User: The target is a core-binding (CB) domain-containing protein from Pseudoalteromonas, possibly just one domain of it: MSYSPFLESVRVELRTKHYSPKTKKSYLYWIKGYILFNDKKYPDEMGNREIERFLNHLAVNRAVSAATQNQALCAIIFLYRFVIKRDIKGLNYSFSKRDIALPTVLSADEAYR

The starting design is a 72-residue minibinder: DEEDFLGGEVNMGYILQSLESLAVAFNFTDEEYEEMKAEVERVAREKNLGDAGMMALVFALVREMLKKKKAQ

Folding the sequences together gives this model.
Amino acid sequence: MSYSPFLESVRVELRTKHYSPKTKKSYLYWIKGYILFNDKKYPDEMGNREIERFLNHLAVNRAVSAATQNQALCAIIFLYRFVIKRDIKGLNYSFSKRDIALPTVLSADEAYR
Amino acid sequence: DEEDFLGGEVNMGYILQSLESLAVAFNFTDEEYEEMKAEVERVAREKNLGDAGMMALVFALVREMLKKKKAQ
């Protein structure tokens, strides 16, 4: 399958949303990885099961940080919501406690490091 | 392209769009979304966390909301 026209549509949408260059590169990286992990299936043929398998693969087999896994999640949700135009719902996903610490400055008067 | 913009402004469009997208993905009600949005907007006005800090807040709020929903 040629992914060039599809990936260009992703790039156009990221530009339309005014995402930073770093975020655009990251999202394209994760979207490509998601598609390749699922044997180059078109994302419109995939759903929650494929997404959950990819995210679990990142955590278990590639041992990525929770912050990295969260970024991959956001990239994939972006893909479906704004490019495929099908909202993903009911995703079985657990946010990591270690990498989603509340910012200490959020409670500056009472938060201590 | 615009990396060298020195305004120090958080990209609130990206932050709030990410929050909304997560709220849709995890079936939050409009009330739950608005509660988290208000907290994000309050922190953005009162603190200077940058994009990374604001996204960490978004994920923490979503995690806490998911815990509340599963405890029902």

How does it sit?

Expert: Its first helix runs along target Tyr19, Ile77, Arg81 and Phe82, while its third helix meets Asn70, Cys74 and Phe95. All structures and binding effects here are computed, and none is measured in a laboratory. Each mutant changes the binder and is compared with the working design, the best one so far.

User: What does Ser18 to Gly do?

Expert: Ser18, in the first helix, only grazes target Tyr27. The mutant is a much poorer predicted binder, with no reliable placement on the target. So light a contact hardly explains this, but glycine's flexibility may destabilize the helix.

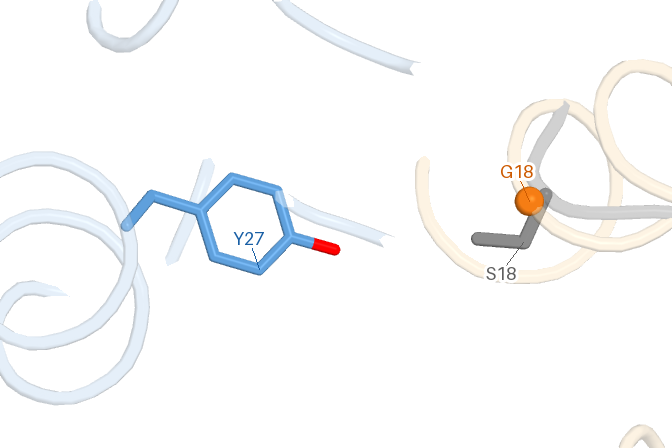
Ser18 to Gly near target Tyr27, with the old side chain gray, the new orange and target residues blue. In every panel, a dashed line is a polar contact in that particular model; only those that persist from model to model count as bonds in the text.

User: How about Glu3 to Trp, Val24 to Glu, Asn27 to Phe and Phe59 to Tyr together?

Expert: Val24 rests on target Asp87, and Phe59 on Asn70, Cys74 and Phe95. Glu3 and Asn27 are loop residues with faint contacts. The modelled interaction gets far weaker, and the arrangement is uncertain. Glu24 might repel Asp87, or the tyrosine hydroxyl might fit badly, but neither is tested alone.

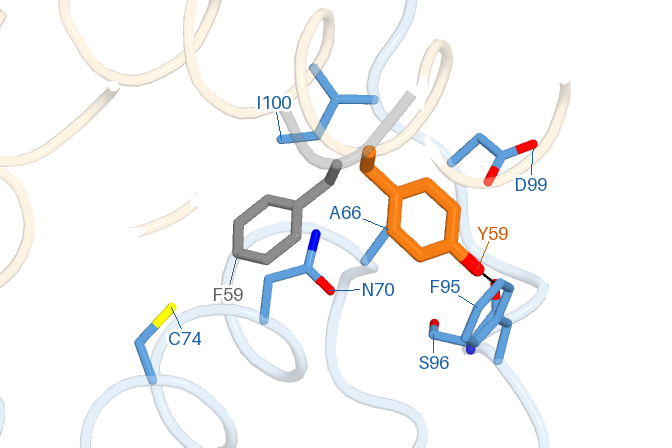
Phe59 to Tyr, with target Asn70, Cys74 and Phe95.

User: And Tyr14 to Gln, Glu20 to Asp, Val24 to Tyr and Glu39 to Leu?

Expert: Tyr14 lies against target Tyr19 and Thr23, Glu20 forms a salt bridge with Arg81, Val24 meets Asp87, and Glu39 brushes Leu106. Predicted binding falls sharply, leaving no trustworthy model of the complex. Losing an aromatic ring and shortening the acid that reaches Arg81 could both contribute.

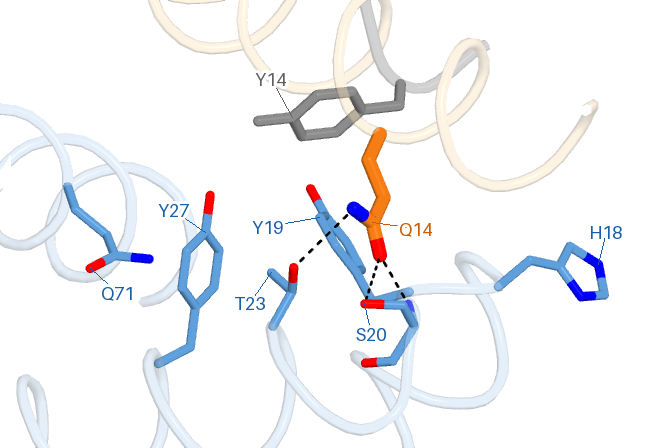
Tyr14 to Gln, with target Tyr19, Thr23 and Tyr27.

User: What about Phe26 to Met, Lys47 to Met, Val62 to Asn and Leu66 to Gln?

Expert: Phe26, Val62 and Leu66 all contact target Phe95, and Phe26 also reaches Leu73, Leu91 and Tyr93. Lys47 has no lasting partner. This is a far poorer predicted binder that finds no definite position. Polar amides probably make poor replacements for the hydrocarbon around Phe95.

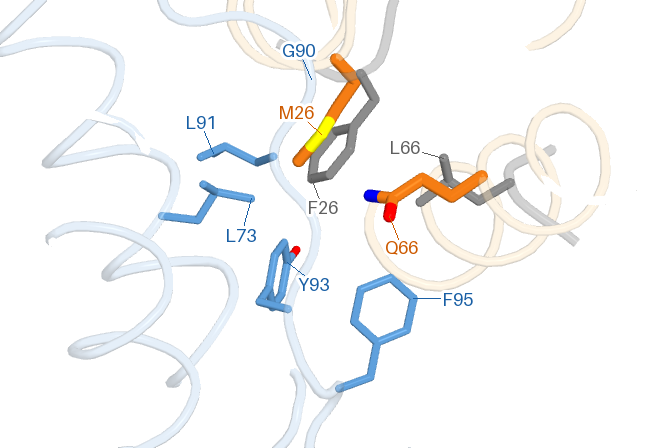
Phe26 to Met and Leu66 to Gln, with target Leu91, Tyr93 and Phe95.

User: Ser21 to Leu?

Expert: Ser21, in the first helix, hydrogen-bonds to target Arg81. The modelled interaction gets plainly weaker. Leucine touches Ile77, Arg81 and Phe82, but the hydrogen bond disappears and binder Glu20 stops lying against Arg81. The added packing apparently does not repay those losses.

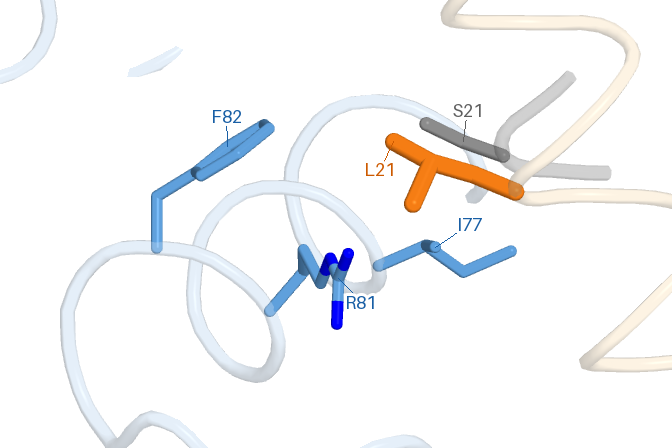
Ser21 to Leu, with target Ile77, Arg81 and Phe82.

User: Take Gln17 to Arg, Ser21 to Lys, Glu39 to Leu and Leu49 to Arg.

Expert: Binder Gln17 contacts target Lys17 and Phe82 and hydrogen-bonds to Tyr19. Ser21 bonds to Arg81, Glu39 skims Leu106, and Leu49 touches Pro103. The mutant is a much poorer predicted binder, without a dependable pose. Positive charges facing target Lys17 and Arg81 are a plausible cause.

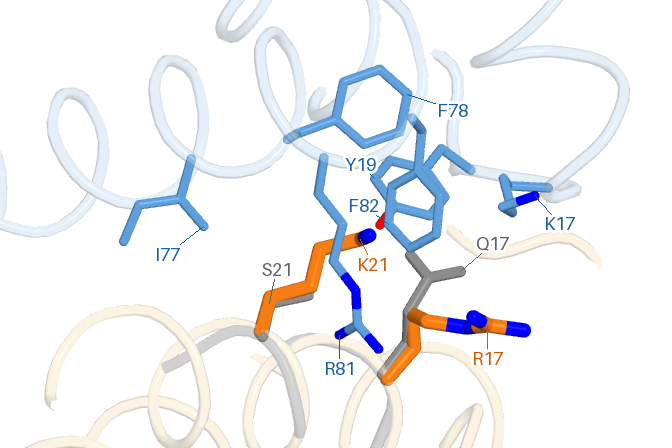
Ser21 to Lys and Gln17 to Arg, laid onto the earlier pose beside target Lys17, Tyr19 and Arg81.

User: What happens with Ala25 to Val?

Expert: Ala25, late in the first helix, touches target Ile77 and makes a backbone hydrogen bond with Gly90. The modelled interaction gets much stronger, and this becomes the working design. Valine keeps both and adds Leu91, probably filling a hydrophobic space more fully. The binder also shifts: Phe59 gains target Leu73, while Phe26 leaves Leu73 and Leu91, and Leu22 leaves Cys74.

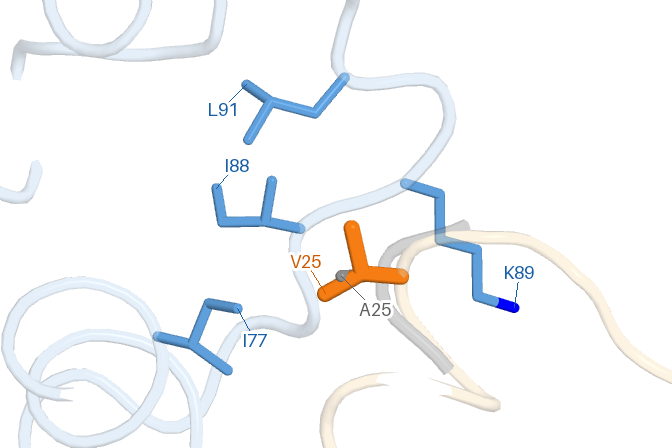
Ala25 to Val, with target Ile77, Ile88 and Leu91.

User: Then Glu3 to Leu, Tyr14 to Phe, Ser21 to Ala and Leu57 to Val?

Expert: Tyr14 sits on target Tyr19 and Thr23, and Ser21 bonds to Arg81. The other two now lack steady contacts. The result is a far poorer predicted binder. Phe14 adds Tyr27, but Ala21 cannot make serine's hydrogen bond, and in the shifted pose Glu20 loses packing against Arg81 and Phe59 against Leu73. Those losses may be responsible.

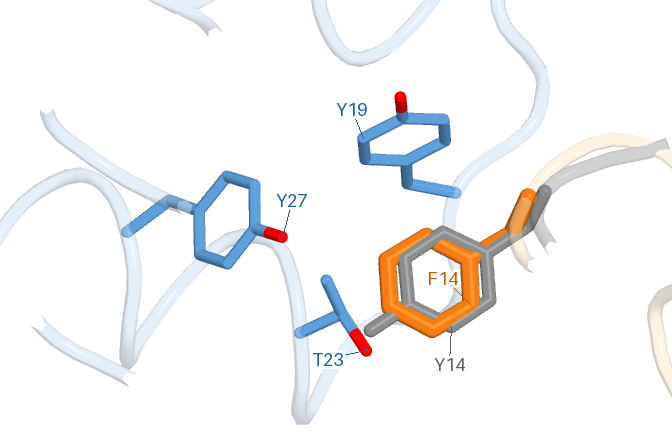
Tyr14 to Phe, with target Tyr19, Thr23 and Tyr27.

User: Consider Asp4 to Asn, Val25 to Asp, Val43 to Gln and Met55 to Val.

Expert: Val25 nestles against target Ile77 and Leu91, Met55 grazes Cys74, and the others have no regular partner. The modelled interaction weakens greatly, and no convincing complex emerges. Burying aspartate's charge among hydrophobic side chains is the likeliest problem, though it is not isolated.

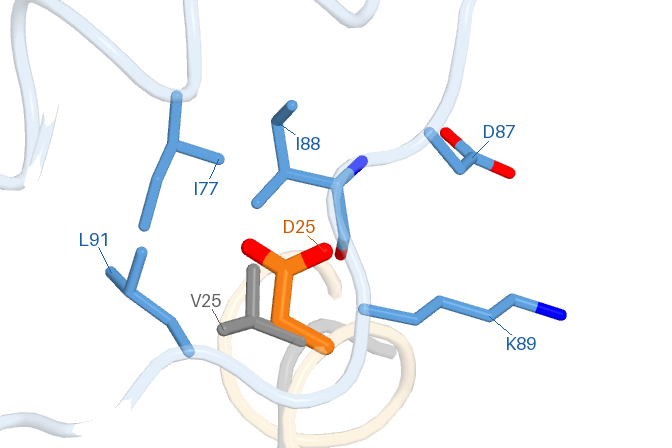
Val25 to Asp, laid onto the earlier pose near target Ile77, Asp87 and Leu91.

User: What of Ser18 to Tyr, Leu22 to Ile, Lys47 to Glu and Ala56 to Ile?

Expert: Ser18 brushes target Tyr27, Leu22 brushes Leu73 and Ile77, Lys47 now rests on Ala108, and Ala56 has no steady contact. Predicted binding is much poorer, with the placement unresolved. The bulkier Tyr18 and Ile56 may crowd the interface or the binder's own fold.

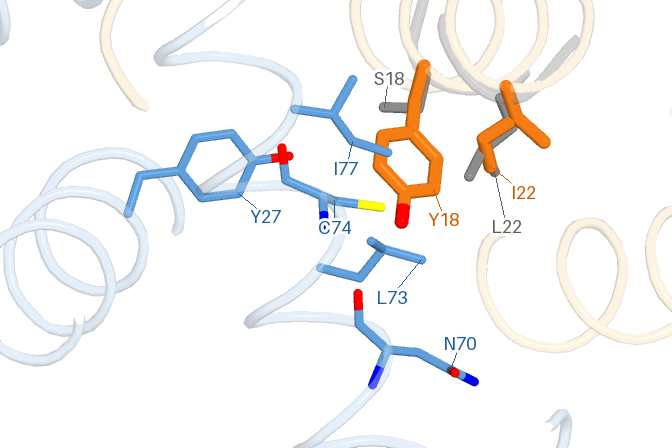
Ser18 to Tyr and Leu22 to Ile, laid onto the earlier pose near target Tyr27, Leu73 and Ile77.

User: Glu2 to Pro by itself?

Expert: Glu2 is in the opening loop, with no lasting target contact. The modelled interaction gets far weaker. Proline has no partner either, yet the binder shifts and Phe59 loses target Leu73. Local contacts do not explain this.

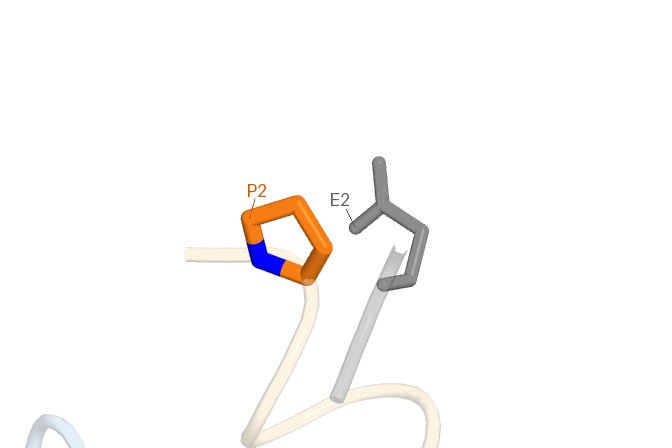
Glu2 to Pro, with no target residue close enough to draw.

User: And Ser21 to Asp?

Expert: Serine still hydrogen-bonds to target Arg81. The mutant is a much poorer predicted binder. Asp21 touches Ile77 and forms a salt bridge with Arg81, but binder Glu20 loses its own bridge and packing there. The neighboring acids seem to compete for one arginine, whereas serine can share it.

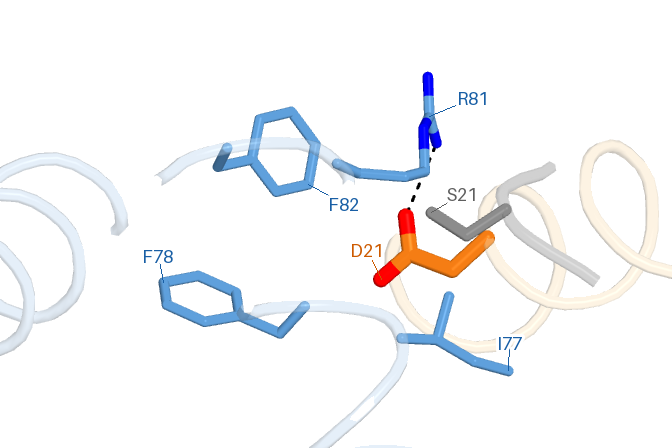
Ser21 to Asp, with target Ile77, Arg81 and Phe82.

User: What about Glu2 to Pro, Asp4 to Ser, Phe5 to Tyr and Lys47 to His?

Expert: Of these loop residues, only Lys47 has a steady contact, with target Ala108. The mutant is a plainly better predicted binder, and all four mutations join the working design. None of the new residues holds the target in this model, so contacts leave the gain unexplained. Pro2 fared badly alone, suggesting that its effect depends on context.

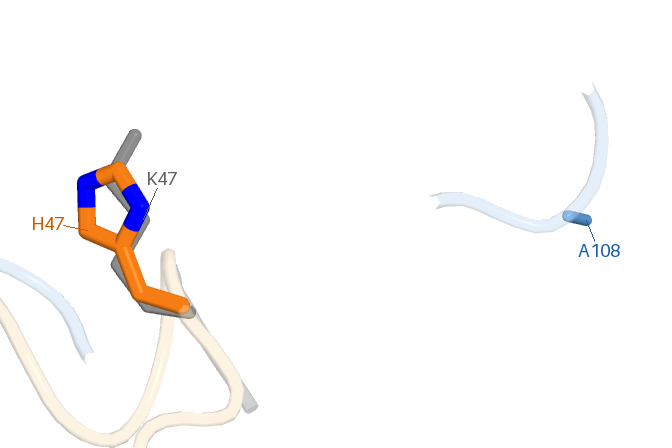
Lys47 to His, near target Ala108.

User: How does Gln17 to Asp fare?

Expert: Binder Gln17 lies against target Lys17, Tyr19 and Phe82, hydrogen-bonding to Tyr19. The modelled interaction gets clearly stronger, so this mutation is carried forward. Aspartate keeps the hydrogen bond and the Phe82 contact while adding a salt bridge to Lys17, the likely source of the gain. Binder Leu22 also settles against Leu73, and Ala60 against Leu102.

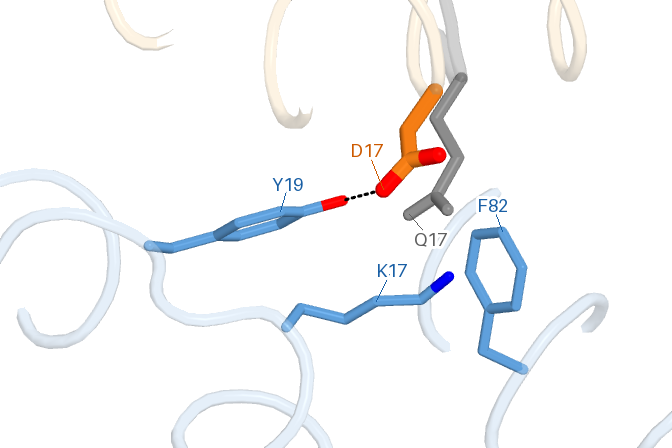
Gln17 to Asp, with target Lys17, Tyr19 and Phe82.

User: Asn11 to Asp?

Expert: Asn11, in the loop before the first helix, hydrogen-bonds to the backbone of target His18. This mutant is a far poorer predicted binder. Asp11 bonds to the Ser20 backbone instead, while binder Ser21 and Leu22 lose packing on Ile77. Aspartate lacks asparagine's hydrogen-bond donor, and changing partners may unseat the helix.

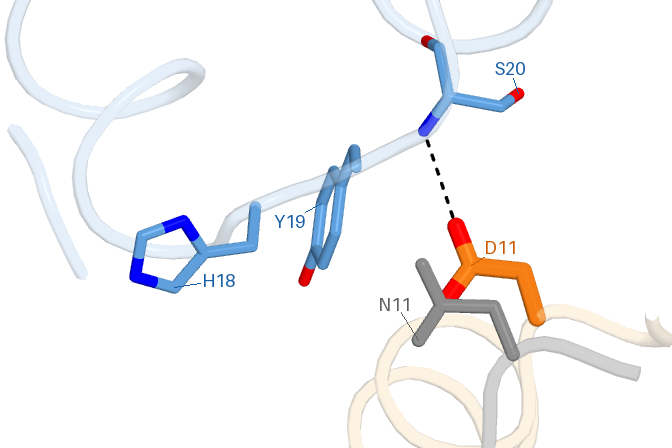
Asn11 to Asp, with target His18, Tyr19 and Ser20.

User: What does Ala60 to Ser do?

Expert: Ala60, in the third helix, touches target Leu102. The modelled interaction is essentially unchanged, and the working design keeps alanine. Serine gives up Leu102 and just grazes Asp99, so that contact seems to matter little.

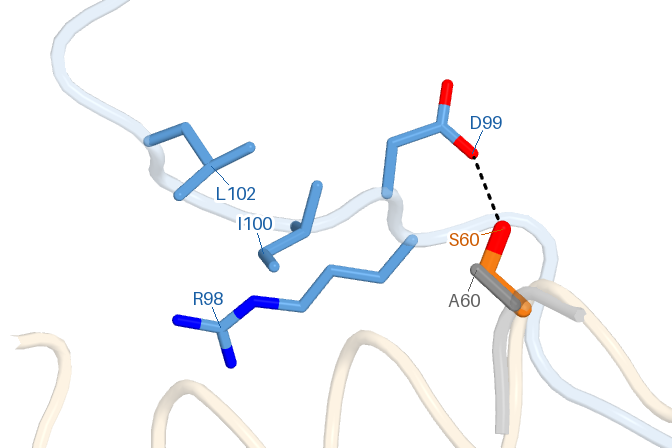
Ala60 to Ser, with target Asp99 and Leu102.

User: And Met55 to Pro?

Expert: Met55, also in the third helix, only skims target Cys74. The modelled interaction gets much weaker. Proline has no steady contact, Phe59 loses target Leu73, and Asn11 loses its bond to His18. Lacking a backbone amide hydrogen, proline may distort the helix that presents Phe59.

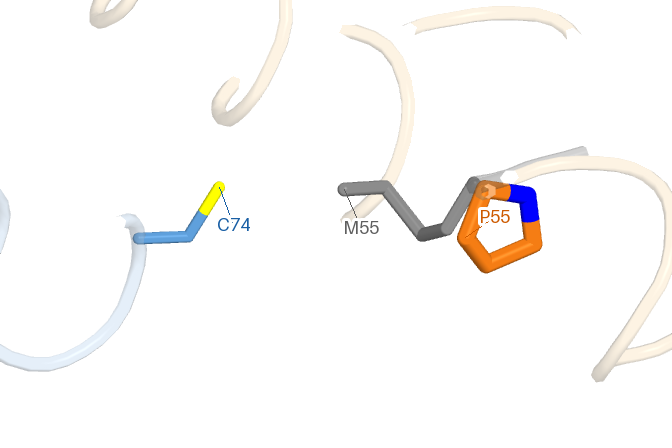
Met55 to Pro, near target Cys74.

User: How about Tyr14 to Pro, Ser21 to Gly, Val24 to Thr and Phe28 to Leu?

Expert: Tyr14 now spans target Tyr19, Thr23 and Tyr27. Ser21 touches Ile77 and bonds to Arg81, Val24 meets Asp87, and Phe28 has no regular partner. This is a plainly poorer predicted binder. Thr24 adds Lys89, but Pro14 retains only Tyr19 and Gly21 loses the hydrogen bond, which together may outweigh that gain.

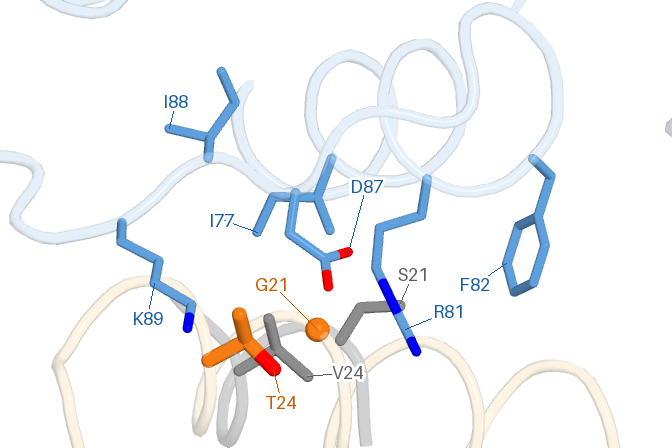
Val24 to Thr and Ser21 to Gly, with target Arg81, Asp87 and Lys89.

User: And Ser21 to Gly, Arg42 to Asp, His47 to Tyr and Phe59 to Leu?

Expert: Ser21 holds target Ile77 and Arg81, His47 now touches Leu106, and Phe59 covers Asn70, Leu73, Cys74 and Phe95. Arg42 has no steady contact. The modelled interaction gets far weaker. Leu59 gains Ala66 but drops Leu73 and Cys74, Tyr47 leaves Leu106, and the Ser21 hydrogen bond is gone. The smaller side chains probably fit less well, though the blame cannot be divided.

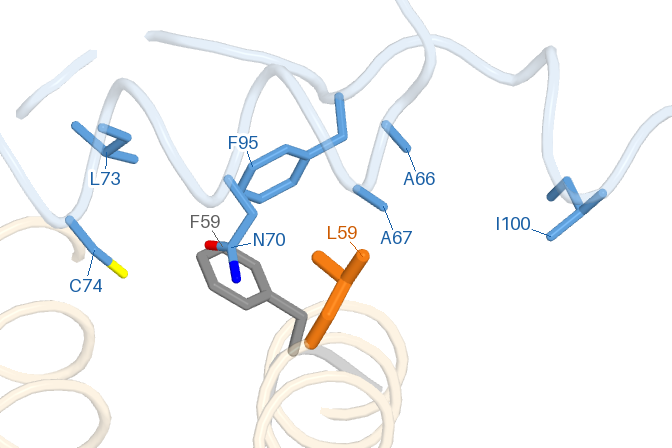
Phe59 to Leu, with target Asn70, Leu73, Cys74 and Phe95.

User: Which design is best overall?

Expert: It carries Glu2 to Pro, Asp4 to Ser, Phe5 to Tyr, Gln17 to Asp, Ala25 to Val and Lys47 to His. It is a far better predicted binder than the start, with a confidently modelled interface.

Its sequence is: DPESYLGGEVNMGYILDSLESLAVVFNFTDEEYEEMKAEVERVAREHNLGDAGMMALVFALVREMLKKKKAQ

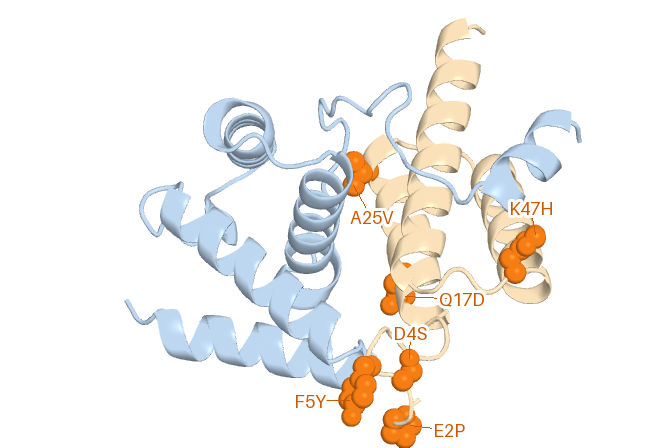
The whole final complex, with the target pale blue, the binder pale orange and side chains that differ from the start as orange spheres.

User: So what does this target want from a binder?

Expert: The predictions favor a first helix that combines polar pairing with snug hydrophobic packing. Single mutations support an acid at binder position 17 facing target Lys17, valine at 25 against Ile77 and Leu91, and asparagine at 11 for the His18 backbone. They also favor a small, neutral hydroxyl at 21, sharing target Arg81 with binder Glu20.

On the less direct evidence of contacts and combined mutations, they favor aromatic rings at binder positions 14, 26 and 59. Tyr14 covers target Tyr19, Thr23 and Tyr27, while Phe26 and Phe59 join the binder's hydrophobic Val62 and Leu66 around target Phe95.

They disfavor leucine or a competing acid at 21, aspartate at 11, and helix breakers at 18 and 55. Positive charges facing target Lys17 and Arg81, a charge at 25, and polar residues around Phe95 also look best avoided, although those appear only in combinations.